The target is a DUF1330 domain-containing protein from Rhodobacterales, and the sequence used here may be just one domain of it. The site, engaged by a nanobody, spans helices, strands and loops, and mixes nonpolar patches with charged residues, several of them arginines.

Target sequence: MAVTVLALTTLHPGGDAALQTYLDVVGPLMESAGARLVSRHAVARVLAGDGPARYVSLVSYPSEAAVREVFESPAYLALSSVKAAAFSHYEVSLLDRMV

Starting nanobody: QVQLQESGGGLVQAGGSLRLSCAASGSISGFTLIDWDRQAPGKQRELVATIDKDGRTNYADSVKGRFTISRDNAKNTVYLQMNSLKPEDTAVYYCNALKILSPWRRQVYWGQGTQVTVSS

Structure prediction before any mutation:
């Protein structure tokens, strides 16, 4: 059963090389796992509360196992310092559909 | 290989004005978003103003009505006009630009920043 993953990210200033390294690894992992971008948005203005991040992405995966193929892979797990250099805010969550 | 360079920062008294410029070494017409961010010492970086490829603008509540973002594609330059400046506007201001290449590829370009200091 297809599942949706939410990504909330804000980029570090001057972290473009690290971001490119991250995307060069994670892009192919996501493609191999069958991930499909549902939508990507920039938060243009916070209407209430603190705001989630600068960017909001919804990504569909064919299964929860496909999500684990990306986020539990050795290649992804090796990216911790790259992620810290690329992103000032980084949250990824598996979502349940309520309606 | 676009590079961004900010200018126009400096010291100004409260109530004063400054215009920041972000000059690109190449065309800005293809960018999805161009932002001005700021970061004060010890604070998190915050979005100040954004302009998209269609000219739609948005502002943080703290600057709305005082700051105006604009772009001149012929000069490959983005501006931030800052009026009615307050001491809390003191920060390093960064321009950055986003270009979407594919669902899994994007490029972000950052300037080096320009200091704005507003004295009380």
């Amino acid at each position: 059963m297809a599942v949706t993953v939410l990504a909330l990210t804000t980029l570090h200033p001057g972290g473009d090389a690290a971001l490119q390294t991250y995307l060069d690894v994670v892009g192919p992992l996501m493609e191999s796992a069958g991930a499909r971008l549902v939508s990507r948005h920039a938060v243009a203005r916070v209407l209430a509360g603190d705001g989630p991040a600068r960017y909001v992405s919804l990504v569909s995966y064919p299964s929860e196992a496909a999500v684990r193929e990306v986020f539990e892979s050795p290649a992804y797990l090796a990216l911790s310092s790259v992620k810290a250099a690329a992103f000032s805010h980084y949250e990824v969550s598996l979502l349940d559909r309520m309606v | 290989q676009v590079q961004l360079q900010e200018s126009g920062g400096g010291l100004v008294q409260a109530g004063g004005s400054l215009r920041l410029s972000c000059a690109a070494s190449g065309s800005i017409s293809g960018f999805t978003l161009i932002d001005w961010d700021r970061q004060a010492p010890g604070k998190q970086r915050e979005l100040v103003a954004t302009i998209d490829k269609d000219g739609r603008t948005n502002y943080a509540d703290s600057v709305k009505g005082r700051f105006t973002i604009s772009r001149d594609n012929a000069k490959n330059t983005v501006y931030l006009q800052m009026n009615s400046l307050k001491p809390e506007d003191t920060a390093v201001y960064y321009c950055n630009a986003l270009k979407i290449l594919s669902p899994w590829r994007r490029q972000v370009y950052w300037g080096q920043g320009t200091q704005v200091t507003v004295s009380s």

All structures and binding outcomes here are computed predictions, and none has been measured experimentally. Residues are numbered sequentially along each chain, without an antibody numbering scheme.

In the starting model, the nanobody's CDR3 sets W104 against target M30, A35, R36, L37 and V59, with P103, L98 and V108 making further nonpolar contacts. Binder D35 and T50 pair with target R54, and the framework also reaches the target. Each candidate is compared with the template, the design that currently leads, beginning with this one.

The first candidate carries N58D in CDR2, and predicted binding is sharply reduced. Binder N58 rests against target A44, in a loop. Aspartate keeps nearly the same shape but adds a negative charge, and the model can no longer place the nanobody reliably. A charge may be costly beside alanine, which offers it no partner.

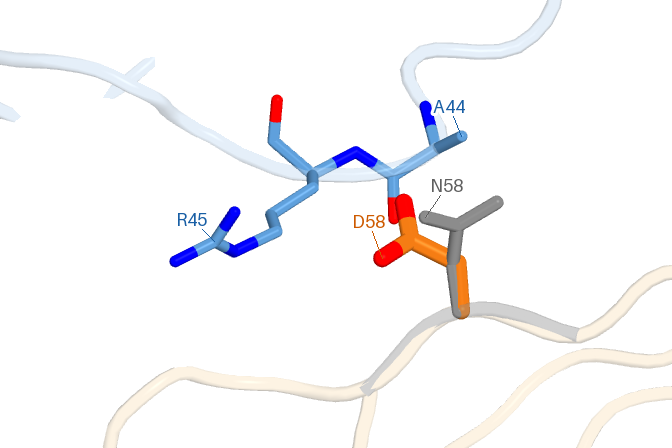
N58D overlaid on the template's pose near target A44 and R45, with the old side chain gray, the new one orange and target residues blue. The close-ups each come from a single predicted structure, whose polar contacts are dashed; only those that persist from model to model count as bonds in the text.

With N58L, predicted binding is also greatly reduced. Leucine might seem a natural neighbor for target A44, yet no dependable complex emerges. Since an uncharged replacement fares poorly too, the position may need asparagine's particular combination of shape and polarity.

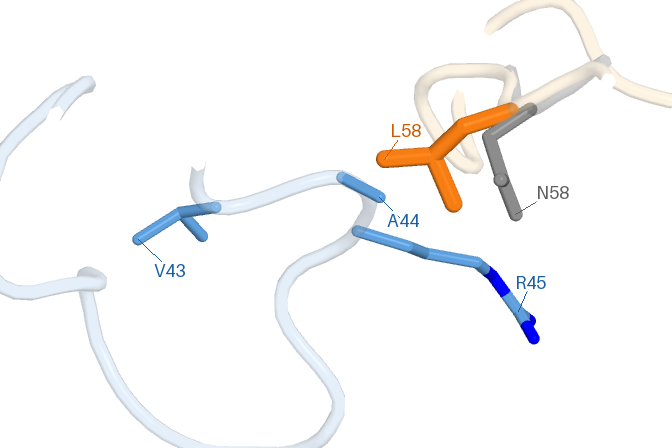
N58L overlaid on the template's pose beside target V43, A44 and R45.

R106M, in CDR3, leaves predicted binding much improved. Binder R106 sits close to target R40, bringing positive charges together. Methionine is long and flexible like arginine, but neutral, and it settles against target L19 in a helix. The gain plausibly comes from relieving repulsion, perhaps helped by the nonpolar contact. This candidate becomes the template.

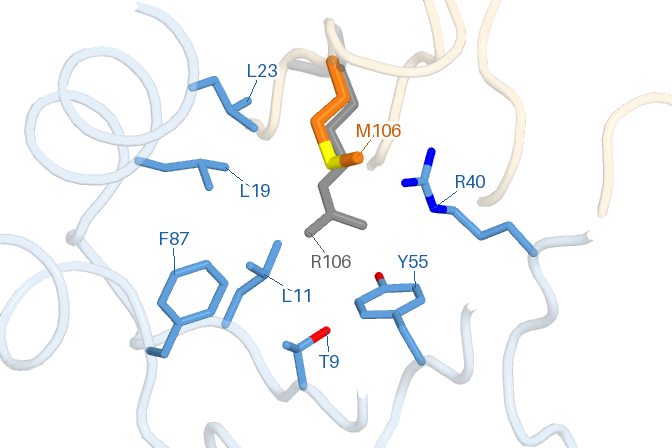
R106M among target residues including L11, L19, L23 and R40.

When N58V in CDR2 is combined with L98I in CDR3, predicted binding is reduced. Valine still meets target A44, and isoleucine still meets target Y55, but binder T50 loses its hydrogen bond to target R54. Both new side chains branch close to the backbone, which could alter the fit, though neither can be blamed individually. The template stays.

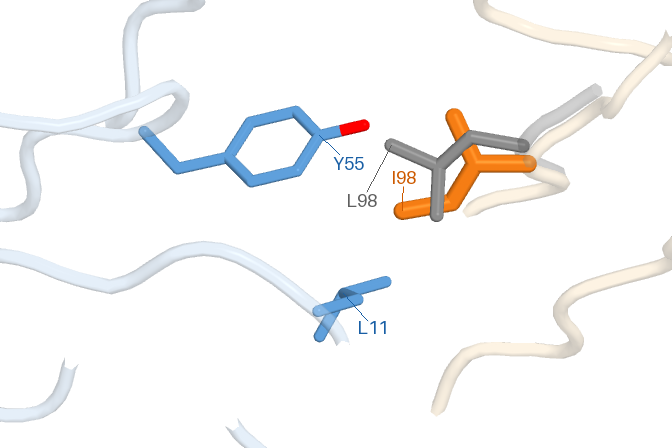
L98I with target L11 and Y55.

Predicted binding is steeply reduced by L98R. Binder L98 lies against the ring of target Y55, a strand residue, whereas the arginine variant has no trustworthy placement. A long, charged side chain is probably hard to accommodate in this nonpolar contact.

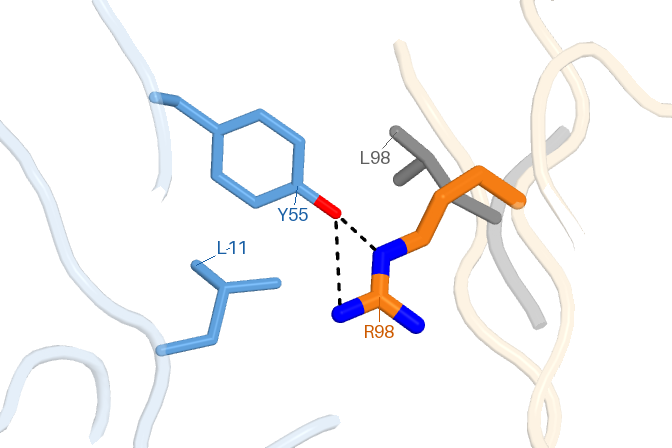
L98R beside target L11 and Y55.

The next candidate has D35W in CDR1, and predicted binding is improved. Binder D35 forms a salt bridge with target R54, while tryptophan only grazes R54 and Y55. Elsewhere, binder R105 gains a salt bridge to target D24, binder T50 loses its bond to target R54, and binder V108 leaves target L19. These contacts do not clearly explain the gain, although the bulky ring may shift how the nanobody sits. The template now carries R106M and D35W.

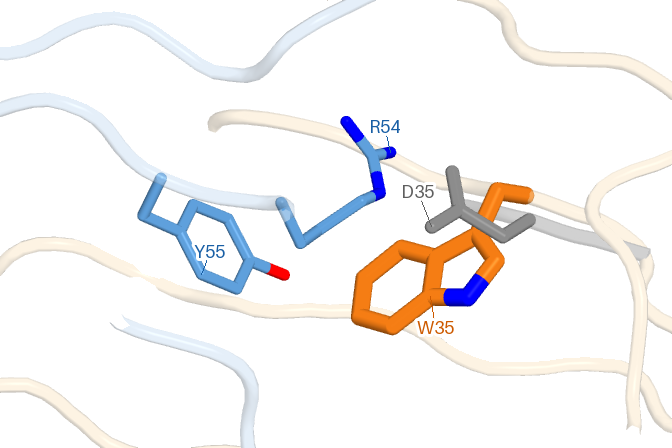
D35W next to target R54 and Y55.

Pairing R105N with M106Y, both in CDR3, leaves predicted binding essentially unchanged. Binder position 105 trades its salt bridge with target D24 for a hydrogen bond to Q20. In the current template, binder M106 bonds to target Q20 through its backbone; tyrosine instead lies against target L11, L19 and L23. Binder W104 also gains a hydrogen bond to target E31. Gains and losses may cancel, and neither change is kept.

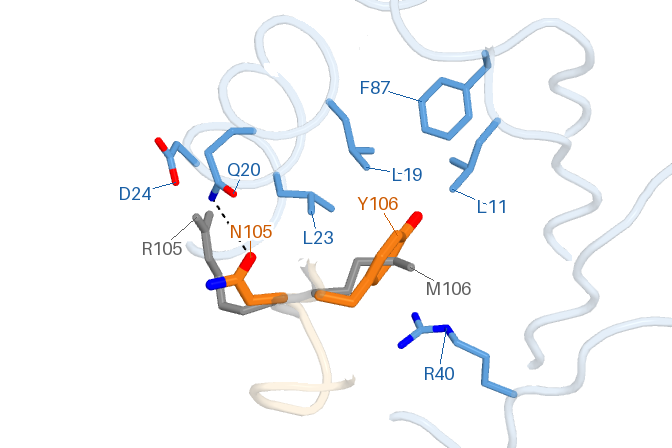
M106Y and R105N with target residues including L11, L19, Q20, L23 and D24.

For R105E, predicted binding is reduced. Reversing the charge removes the salt bridge to target D24, and the glutamate finds no lasting partner. Binder W104 again bonds to target E31, without rescuing the candidate. Neutral asparagine was tolerated here alongside M106Y, so a negative charge near target D24 may matter more than the missing bridge.

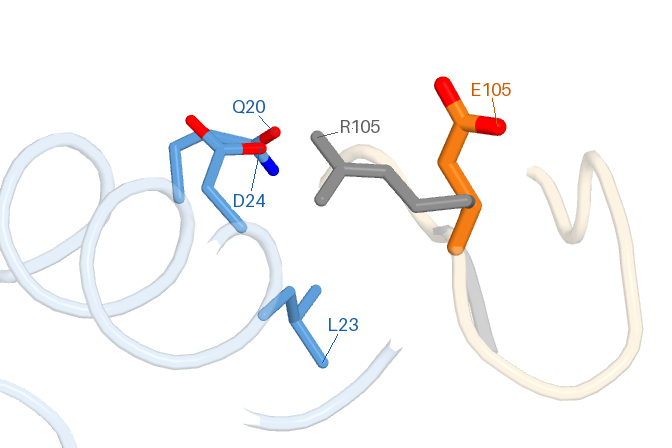
R105E near target Q20, L23 and D24.

P103V in CDR3 gives heavily reduced predicted binding. Binder P103 touches target L37, and its backbone accepts a hydrogen bond from target R40. Valine is similarly small and nonpolar, but the model cannot settle on a complex. Proline's ring restricts the backbone, and may hold the loop in the shape that these contacts and neighboring W104 require.

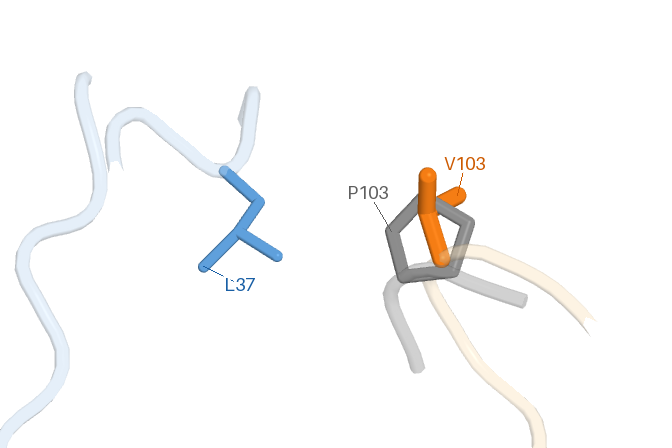
P103V overlaid on the template's pose beside target L37.

With N58W in CDR2 and V108H in CDR3 together, predicted binding is strongly reduced. In the template, binder N58 meets target A44 and binder V108 meets target L11. Both replacements bring larger rings, and the binding position becomes uncertain. Position 58 has already proved sensitive, so this says little about histidine at 108 alone.

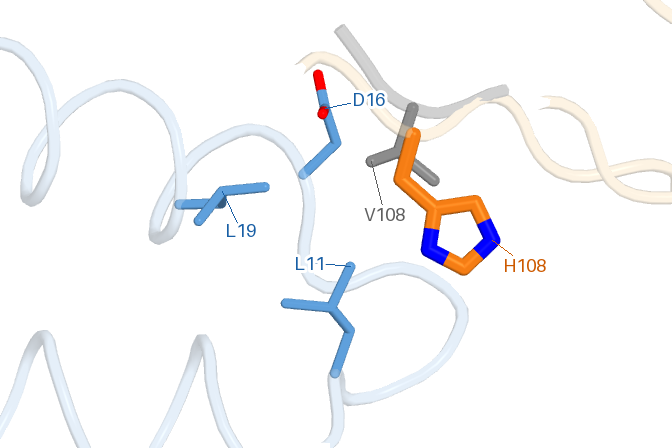
V108H overlaid on the template's pose near target L11, D16 and L19.

After L33Y in CDR1, predicted binding is about the same. Binder L33 only brushes target A42 and R54, whereas tyrosine makes fuller contact with A42, and binder M106 returns to target L19. Extra contact does not necessarily bring a predicted gain, and the template keeps its leucine.

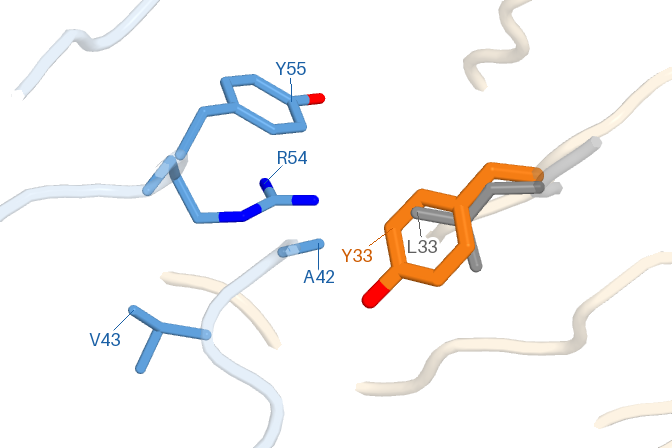
L33Y with target A42, V43, R54 and Y55.

A candidate bearing L98V and V108M, both in CDR3, shows greatly reduced predicted binding. The shorter valine at binder position 98 no longer holds contact with target Y55. Methionine at 108 keeps target L11 and extends to L19. Losing Y55 is a plausible cause, in keeping with the other results at 98, but the two changes are not tested separately.

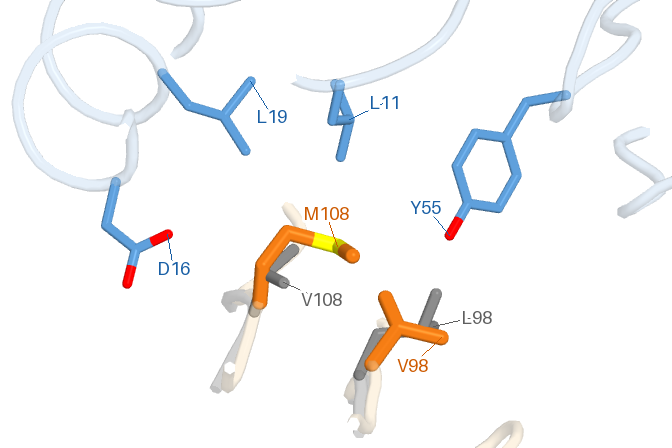
V108M and L98V with target L11, D16, L19 and Y55.

I100Y, also in CDR3, leaves predicted binding severely reduced. Binder I100 makes only glancing contact with target R40, yet with tyrosine the model finds no convincing arrangement. So light a contact does not explain the drop. The larger ring may crowd the interface or disturb the loop itself.

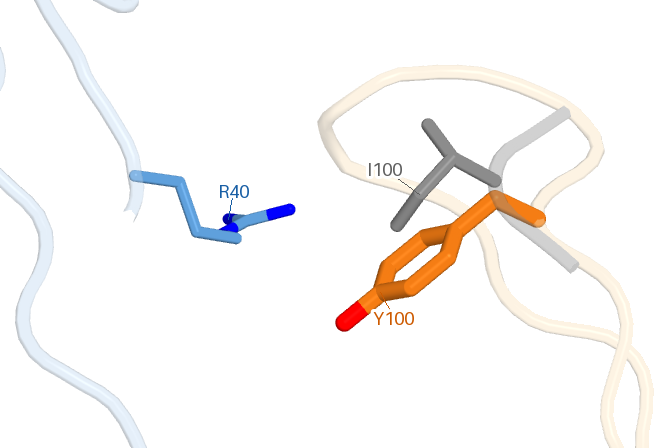
I100Y beside target R40.

Predicted binding is sharply reduced with N58G. Glycine removes the side chain that rests on target A44 and loosens the CDR2 backbone, and the complex is no longer reliably modelled. Charged, nonpolar and minimal replacements have each fared badly alone, suggesting a specific need for asparagine that the A44 contact does not fully explain.

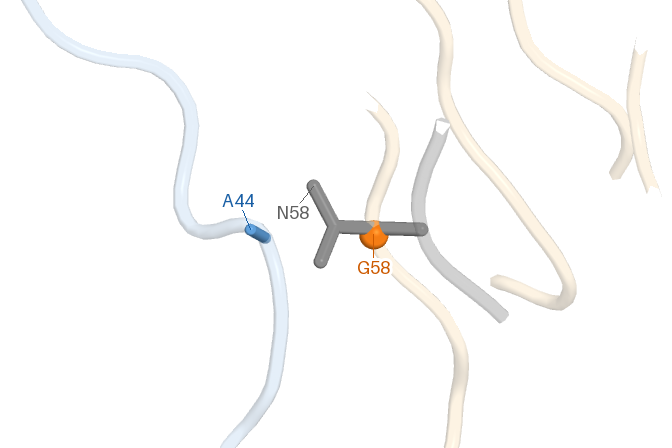
N58G beside target A44.

When Q107H and V108S enter CDR3 together, predicted binding is greatly improved. Binder Q107 hydrogen-bonds to target D16, whereas histidine lies against target Q20 and bonds to it. Binder position 108 gives up its nonpolar contact with target L11, and the serine bonds to D16 through both its backbone and its hydroxyl. Binder W110 gains contact with target G14, while binder R105 loses its bridge to target D24. The pair appears to suit the polar face of this helix, though the credit cannot be divided between them. Both changes pass into the template.

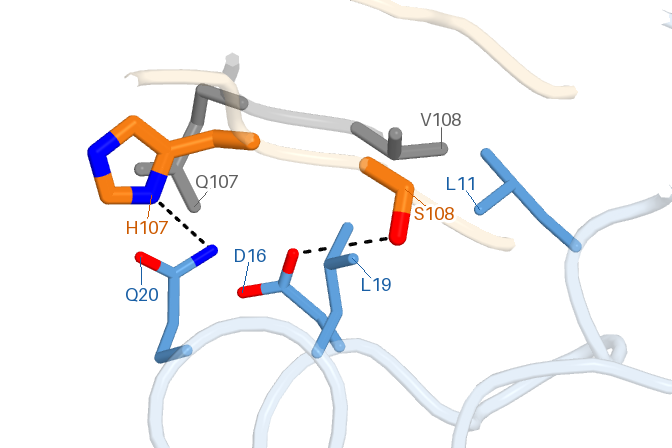
V108S and Q107H with target L11, D16, L19 and Q20.

Combining N58K in CDR2 with W104R in CDR3 brings a large reduction in predicted binding. Binder W104 lies across target G27, M30, E31, A35, L37 and V59, a mostly nonpolar pocket between helix and strands, and binder N58 still meets target A44. With both replaced by positive side chains, no reliable complex remains. Arginine is probably a poor substitute for the broad ring, but the change at 58 could account for the result by itself.

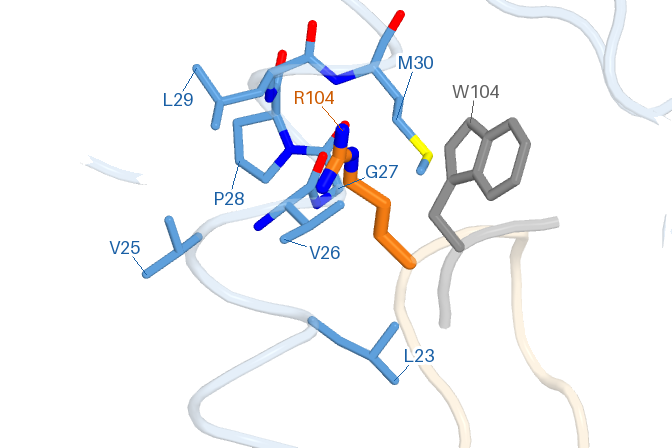
W104R overlaid on the template's pose near target residues including L23, G27 and M30.

With W35Q in CDR1, predicted binding is reduced. Glutamine hydrogen-bonds to target R54 and Y55, which tryptophan only skims. Binder D37 gains a salt bridge to target R54, and binder R105 regains its bridge to target D24. However, the nanobody's R45 moves near the like charge of target R54, binder S108 loses a hydrogen bond to target D16, and binder W110 leaves target L11 and H12. Tryptophan has outperformed both aspartate and glutamine here, which suggests that its bulk supports a better overall seating. It stays in the template.

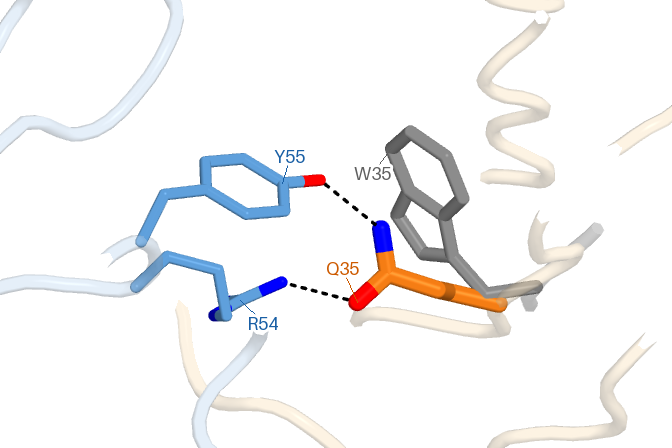
W35Q next to target R54 and Y55.

The best design overall carries D35W, R106M, Q107H and V108S. Its predicted binding is much improved over the start, and its interface is modelled with confidence.

Final nanobody: QVQLQESGGGLVQAGGSLRLSCAASGSISGFTLIWWDRQAPGKQRELVATIDKDGRTNYADSVKGRFTISRDNAKNTVYLQMNSLKPEDTAVYYCNALKILSPWRMHSYWGQGTQVTVSS

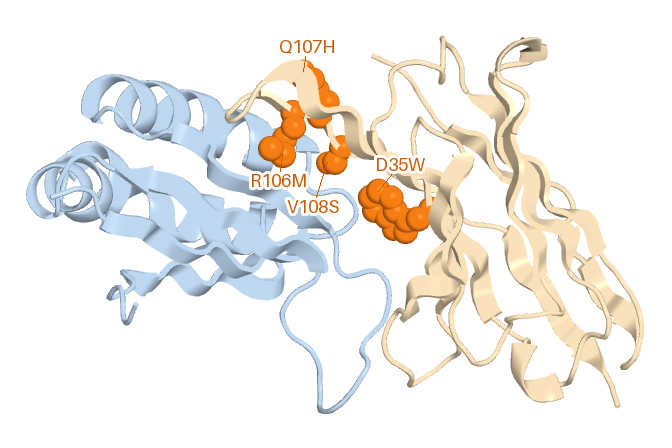
The whole final complex, with the target pale blue, the nanobody pale orange and the side chains that differ from the start as orange spheres.

For this target, the predictions favor an interface centered on CDR3. Binder W104 supplies a broad aromatic ring to the pocket around target M30, L37 and V59, with rigid P103 beside it and leucine at 98 against target Y55. Position 106 does better uncharged near target R40, while histidine at 107 and serine at 108 together provide hydrogen bonds to target Q20 and D16. Outside CDR3, the predictions favor asparagine at 58 and bulky tryptophan at 35. The framework completes the modelled interface, with binder W110 along target L11 to G14, binder R45 on target P13, binder L47 on target R54 and binder D61 paired with target R45.

The predictions disfavor a positive charge at binder positions 98 or 106, a negative charge at 105, tyrosine at 100, and replacing N58 or P103. They also warn against choosing a change for its new contacts alone, since an added hydrogen bond can come with a poorer fit elsewhere.